Side-chain replacements in a minibinder against a rhodanese domain-containing protein

The target is a rhodanese domain-containing protein from the Terrabacteria group.

Target sequence: MTRTVLFVCEHGAFRSRIAAAYFNAAAPKGWRALSAGRDPQAEVSARLEPLLTGTPAAEHLESDPPRGVAAVLSDRVIAIDCMLDGADLWVTEAQADQALRDEIAERTGELLRELGARHIRTPGPTSMPCL

Starting binder: NELKKYFKTLQKYLDELFRLLKKIKKADPKDRKKYKKEFLKTYKEFSKQWKAFKAYFDINPSKRTLKEIYKKVKKDIKRIEKKFDELQKKFGSD

Here is the predicted structure of the unmutated complex.
């Protein structure tokens, strides 16, 4: 059974799609990500595809138009720079697109490690920890 | 004791959120992003305390003072969300 992380930003056209793409590029077994907008706009931001070109996330950009939050059943909801009841909130600091992309990628990486660590925590009493 | 602590903390954050909404509304464009981020950071801390209160309320759901606090805070949250949504539509969410 695949669990879903829903990333949400205000319009579902930029920040949330960056996070979902980086998540899906490295998703642990049994997890996937989708994006949504609190108030979805008609089209994805034109800045998005050029920003991710050459990154591991580029092949994982969603092709669908922005969707509303209610369109997705999810197991974990993360809001990026917007208010959403019941969501974990990420507040970004970066102003420029590349710095913002990198900040979101870093936060997404932290989440991926958290989800993977829950899956892989098995230090044995007789074995040396790999770390 | 514990109830008073949670309510006092919730009220402090709600007052700060209302104050920040006024600042966002009156700010010139350069400062608006800063106040929106401050608002979202404050909302994040409020949400932690609100989650803790709701868990406490779930254990004692019939206590009258808890019901009154719950209703008041829910009402204020709705007002804050509505006002922030209006500002986002007016000034953009960027």
């Amino acid at each position: 059974m695949t669990r879903t992380v829903l990333f949400v930003c205000e319009h579902g056209a930029f920040r949330s799609r960056i996070a979902a793409a980086y998540f899906n590029a490295a998703a642990p077994k049994g997890w996937r990500a989708l994006s949504a907008g609190r108030d979805p706009q008609a089209e994805v931001s034109a800045r998005l595809e050029p920003l991710l070109t050459g990154t591991p996330a580029a092949e994982h950009l969603e092709s669908d138009p922005p969707r509303g939050v209610a369109a997705v059943l999810s197991d974990r909801v993360i809001a990026i720079d917007c208010m959403l009841d019941g969501a974990d909130l990420w507040v970004t600091e970066a102003q420029a697109d590349q710095a913002l992309r990198d900040e979101i990628a870093e936060r997404t990486g932290e989440l991926l490690r958290e989800l993977g660590a829950r899956h892989i925590r098995t230090p044995g009493p007789t074995s040396m920890p790999c770390l | 004791n514990e109830l008073k602590k949670y309510f006092k903390t919730l009220q402090k954050y709600l007052d700060e959120l209302f104050r920040l909404l006024k600042k966002i509304k009156k700010a010139d464009p350069k400062d608006r992003k800063k106040y929106k981020k401050e608002f979202l950071k404050t909302y994040k801390e409020f949400s932690k305390q609100w989650k803790a209160f709701k868990a406490y309320f779930d254990i004692n759901p019939s206590k009258r003072t808890l019901k009154e606090i719950y209703k008041k805070v829910k009402k204020d949250i709705k007002r804050i969300e509505k006002k922030f949504d209006e500002l986002q539509k007016k000034f953009g969410s960027d």

All structures and effects on binding here are a prediction model's plausible estimates, and none has been measured.

1. Y43F+Q88M is predicted to weaken binding relative to the starting design. Binder position 43, in helix 2, rests against target M83 with or without its hydroxyl. In helix 3, Q88 only grazes target E10 and D81, and methionine finds no steady partner. These small differences do not explain the loss, and the starting design remains the current lead.

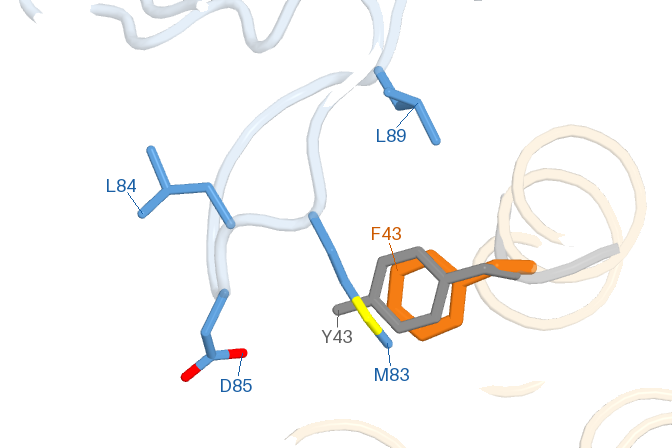
Y43F, with the old side chain in gray, the new one in orange, and target M83, L84, D85 and L89 in blue. Each close-up shows one of several predicted models, with close polar atoms joined by dashes; only those that persist from model to model count as bonds in the text.

2. L40Y+K44W is strongly disfavored by the calculation. In the current lead, L40 nestles among target D81, C82, L89 and V91, while K44 lies along target L89 and hydrogen-bonds to its backbone. The variant cannot be placed reliably on the target, perhaps because two large rings a helical turn apart crowd this surface.

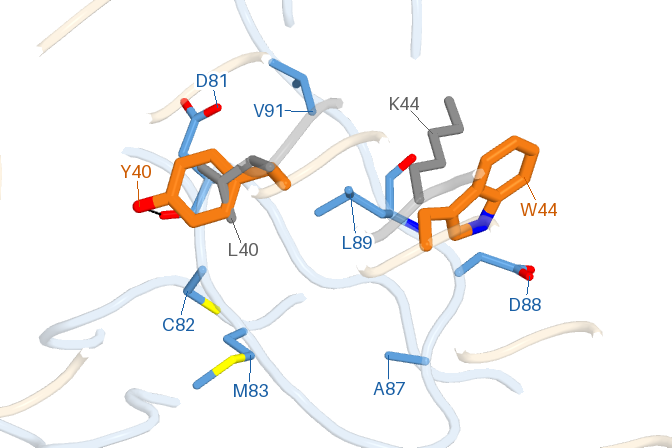
L40Y+K44W beside target D81, C82, L89 and V91.

3. With K41Y+K44Y, predicted affinity decreases. Y41 touches target L89 and V91 but gives up the lysine's salt bridge to target E93. Y44 hydrogen-bonds to the target backbone at C82 and L84 instead of L89. Binder K37 takes over the pairing with E93, but L40 loses touch with target V91 and S93 loses its hydrogen bond to target H11. The new contacts apparently do not make up for the old.

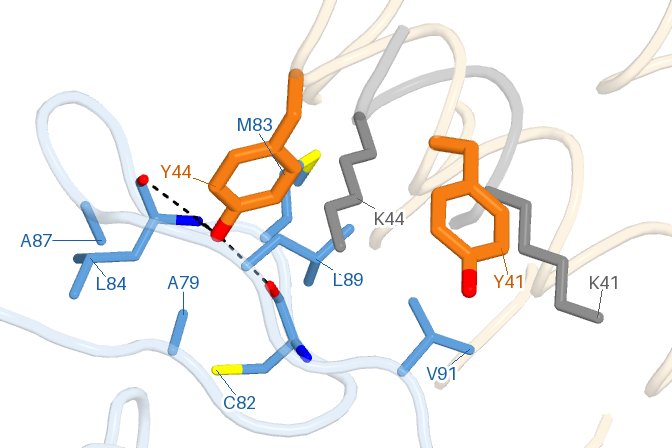
K41Y+K44Y with target C82, L84, A87, L89 and V91.

4. L40R+D85K is predicted to weaken binding greatly, and no dependable bound arrangement emerges. One replacement puts a charge where leucine meets a largely nonpolar patch. The other reverses the charge of binder D85, the salt-bridge partner of target R38. Either could account for the loss.

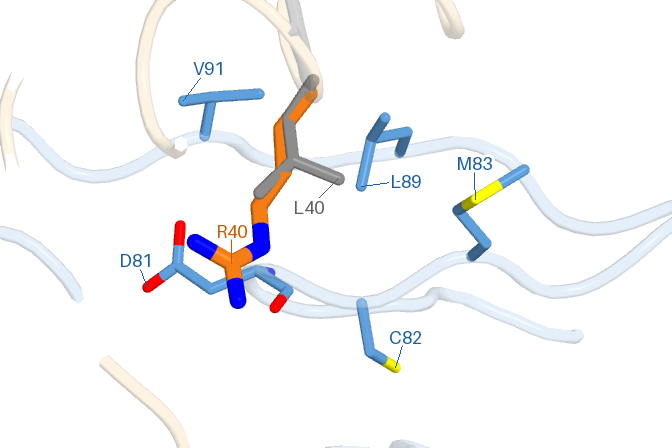
L40R, overlaid on the earlier design's pose, near target D81, C82, L89 and V91.

5. K44Q+F84Y leaves predicted affinity essentially unchanged. Q44 retains both the packing and the backbone hydrogen bond at target L89, and removes a positive charge near target R107. Y84 stays against target M83 and also reaches R38. Position 44 thus seems not to need a charge, but neither replacement is carried forward.

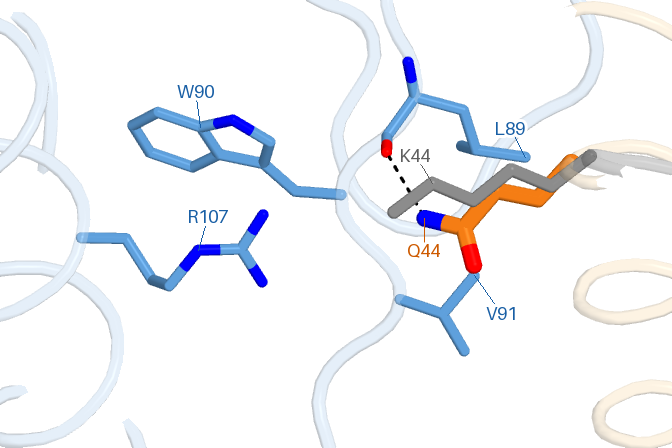
K44Q with target L89, W90, V91 and R107.

6. Under L40V+Y43R, the modelled interface deteriorates sharply, leaving the binder's placement uncertain. Valine may be too short to span the target patch that leucine covers, and arginine brings a charge where an aromatic ring lay against target M83. The trial cannot separate the two effects.

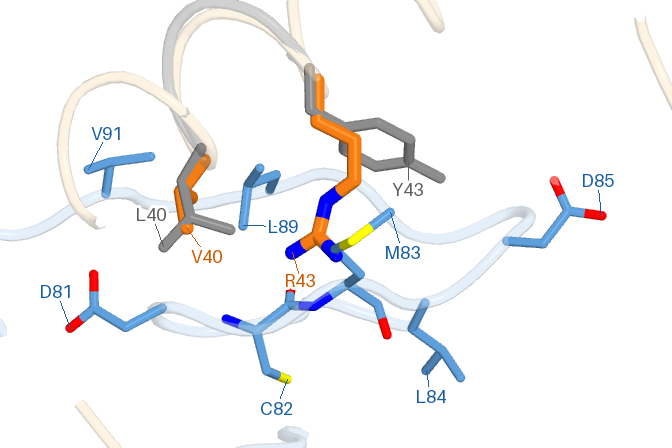
L40V+Y43R, superimposed on the earlier design's pose, with target D81, C82, M83, L89 and V91.

7. E81K+Q88K is disfavored by the calculation. K81 still touches target M83 and gains a salt bridge to the target's D85. K88 pairs with target E10 but also sits near the positive target R38. Repulsion there may contribute, and two added salt bridges are not enough to improve the design.

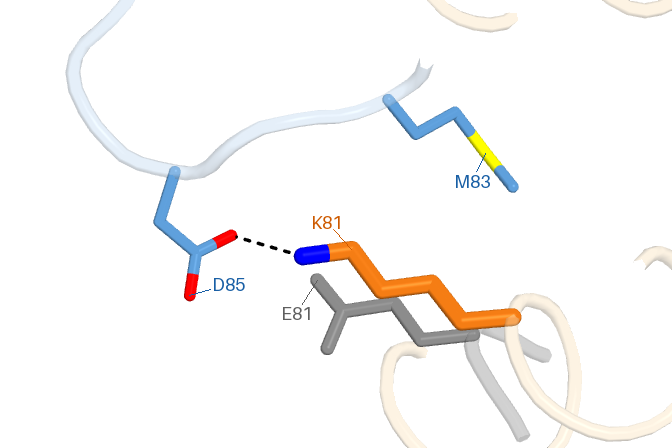
E81K next to target M83 and D85.

8. For K33Y+K44V, predicted affinity decreases. Y33 makes fuller contact with target Q95 than lysine does. V44 still touches target L89, but its side chain cannot hydrogen-bond to the backbone there, and the bond from binder S93 to target H11 also disappears. These polar losses plausibly outweigh the added packing.

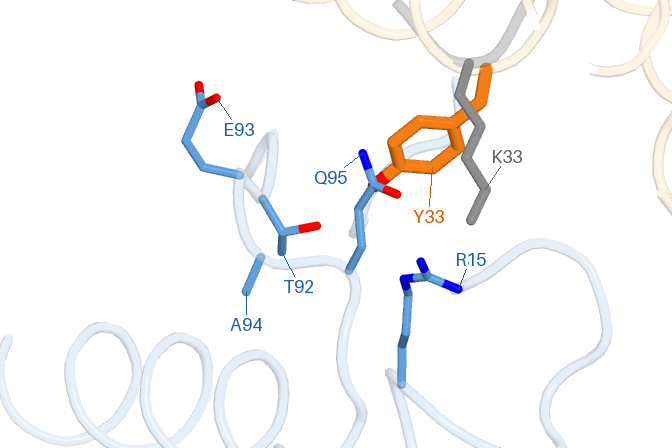
K33Y near target R15, T92, E93 and Q95.

9. L40V+F84L is heavily disfavored by the calculation, which yields no trustworthy complex. Both replacements keep a hydrophobic side chain but shrink it, one facing target C82 and V91 and the other target M83. Hydrophobic character alone appears insufficient, so reach and shape probably matter at one or both sites.

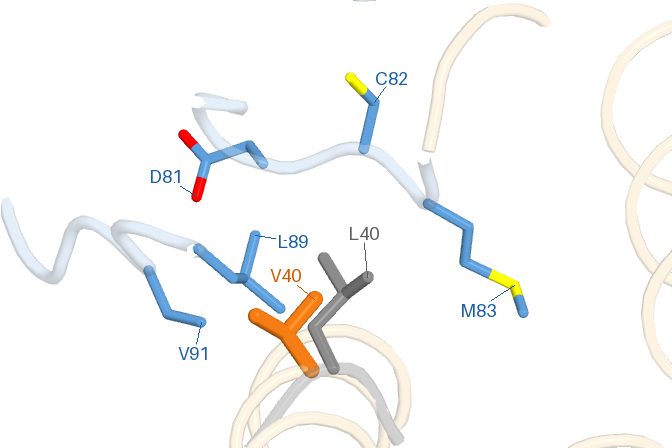
L40V, laid over the earlier design's pose, with target D81, C82, M83, L89 and V91.

10. K41W+Q88N is predicted to strengthen binding. W41 lies against target V91 and replaces the lysine's salt bridge to target E93 with a hydrogen bond. An indole may suit this spot because it offers a broad nonpolar face together with an NH donor. N88 only brushes target E10, though its share of the gain is unknown. This variant becomes the current lead.

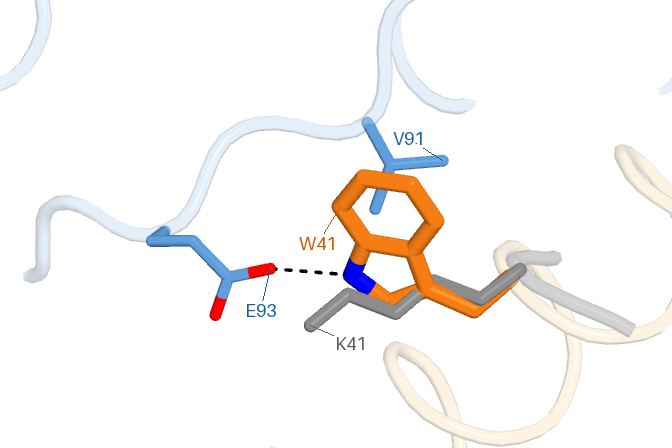
K41W beside target V91 and E93.

11. With L40Y+W41R, the modelled interface deteriorates. Y40 keeps the leucine's contacts with target D81, C82 and V91 and adds a hydrogen bond to the D81 backbone. R41 forms a salt bridge to target E93 but leaves V91. Binder K33 also loses a hydrogen bond to target Q95, and I80 its contact with target M83. Reduced nonpolar packing is one possible cause.

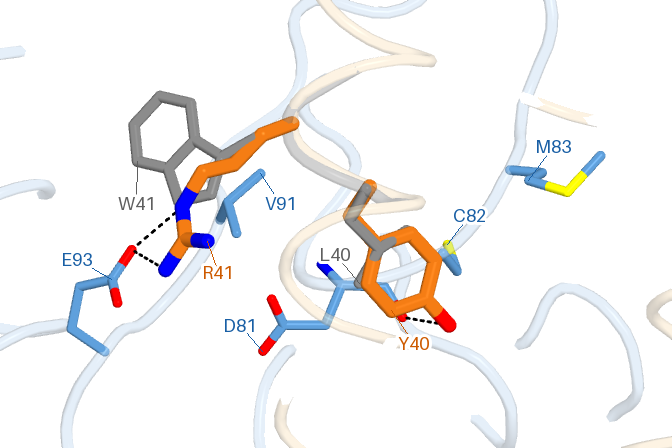
L40Y+W41R with target D81, C82, V91 and E93.

12. K44E+E81Q brings a large decrease in predicted affinity. Q81 preserves the contact with target M83. E44 touches target L89 and V91, but a carboxylate cannot donate the hydrogen bond that lysine or glutamine makes to the L89 backbone. That loss may be central, although the bonds from binder K33 to target Q95 and from W41 to target E93 go too.

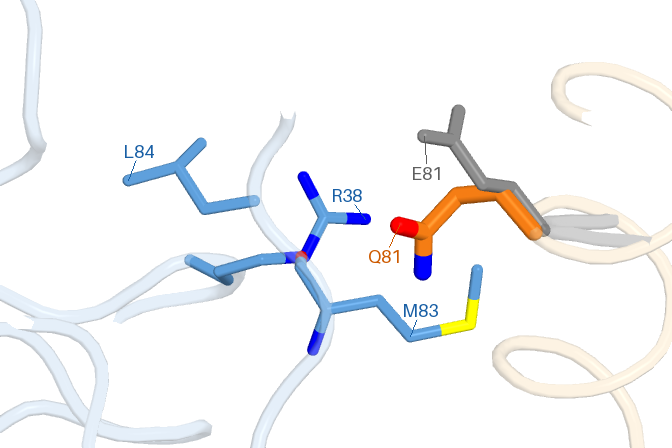
E81Q near target R38, M83 and L84.

13. K33R+N88M is favored by the calculation. R33 leans on target Q95 where lysine made a hydrogen bond, and M88 contacts target E10 more fully than asparagine does. Binder K37 trades its links to target D81 and T92 for a hydrogen bond to the E93 backbone, and no longer sits near the positive target R15. M88 has no steady partner in trial 1, so its role may depend on context. Both replacements join the current lead, with neither tested alone.

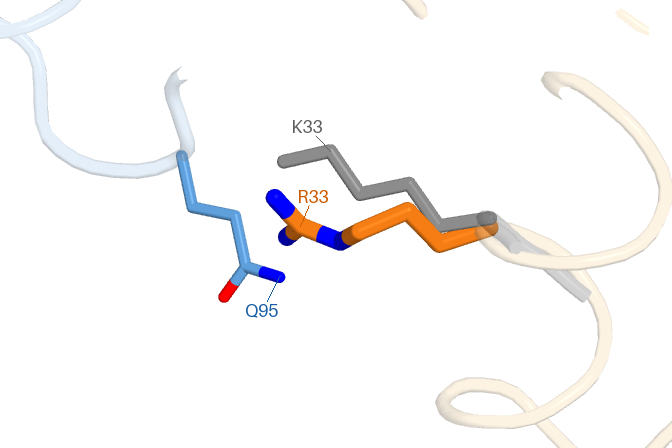
K33R alongside target Q95.

14. F39W+D85E is predicted to weaken binding substantially. W39 still meets target M83, and E85 keeps the salt bridge to target R38 while adding packing against R38 and M83. However, the binder shifts, so that K54 loses its salt bridge to the target's D85, I80 leaves target M83, and K37 returns to target D81 and T92. Extra bulk around M83 may drive the displacement.

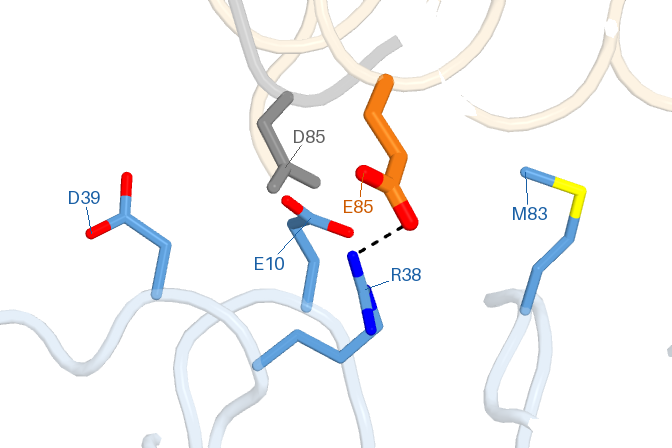
Binder D85E with target E10, R38, D39 and M83.

15. After L40Y+M88V, the modelled interface deteriorates markedly. Y40 again hydrogen-bonds to the backbone of target D81, and V88 still touches target E10. Yet the binder moves, losing the links from its K37 to the target E93 backbone, from Y43 to target L89, and from K89 to target D39. Tyrosine seems able to fit locally, possibly at a cost to contacts elsewhere.

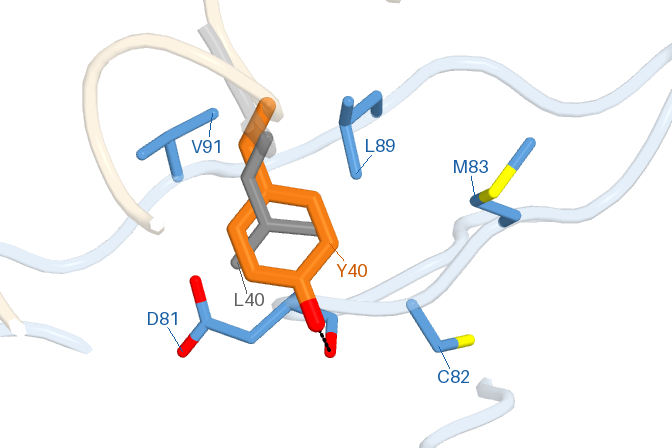
L40Y among target D81, C82, M83, L89 and V91.

16. With D85S alone, predicted affinity increases. The binder's aspartate pairs with target R38 but also lies close to the negative target E10. Serine holds R38 through a hydrogen bond and presumably relieves the repulsion. Binder S93 also gains contact with target E10 and a hydrogen bond to H11. The replacement is kept.

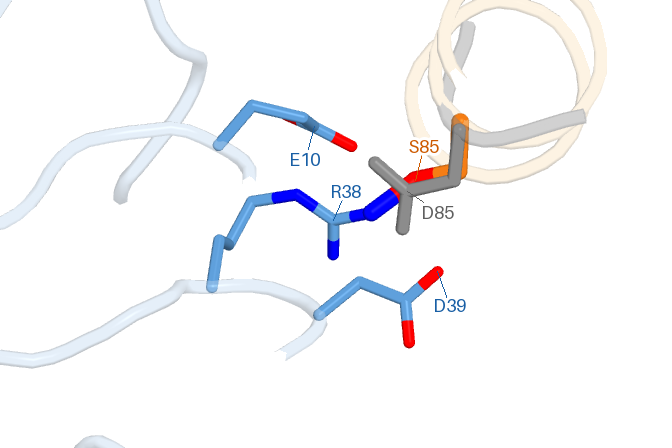
Binder D85S with target E10, R38 and D39.

The best design overall is K33R+K41W+D85S+Q88M, which is predicted to bind far better than the starting design and has a confidently modelled interface.

Final binder: NELKKYFKTLQKYLDELFRLLKKIKKADPKDRRKYKKEFLWTYKEFSKQWKAFKAYFDINPSKRTLKEIYKKVKKDIKRIEKKFSELMKKFGSD

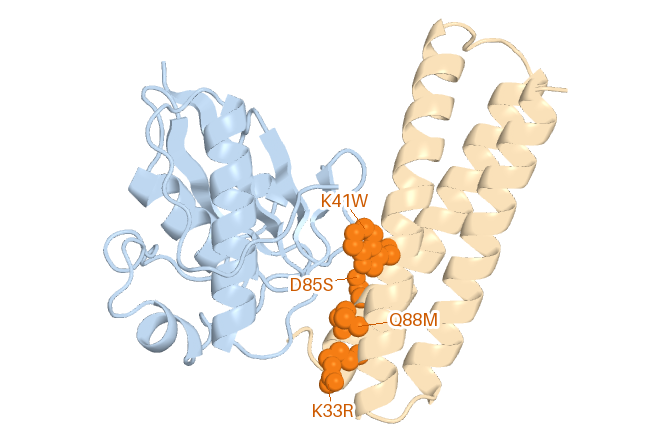
The final complex, with the target in pale blue, the binder in pale orange, and the side chains of K33R+K41W+D85S+Q88M as orange spheres.

The predictions favor a closely fitted nonpolar center. Binder L40 covers target D81, C82 and V91, while F39, Y43, I80, E81 and F84 gather around target M83. Leucine is the safest choice at 40, since every variant with valine, tyrosine or arginine there fares worse, although each carries a second replacement. Position 44 appears to need a flexible donor, lysine or glutamine, for the backbone of target L89. At 41, the favored designs have tryptophan, which engages both target V91 and E93.

Around that center, the clearest predicted preference is for a small, neutral hydrogen-bonding residue at binder position 85, next to the opposite charges of target E10 and R38. Binder R33 and M88 are favored as a pair, against target Q95 and E10. Salt bridges complete the modelled interface, from binder K37, K54 and K89 to target E93, D85 and D39 respectively, and from binder D94 to target R15 and R47. The calculations argue against resizing the central hydrophobic side chains, removing the donor at 44, or adding a salt bridge without regard to neighboring charges.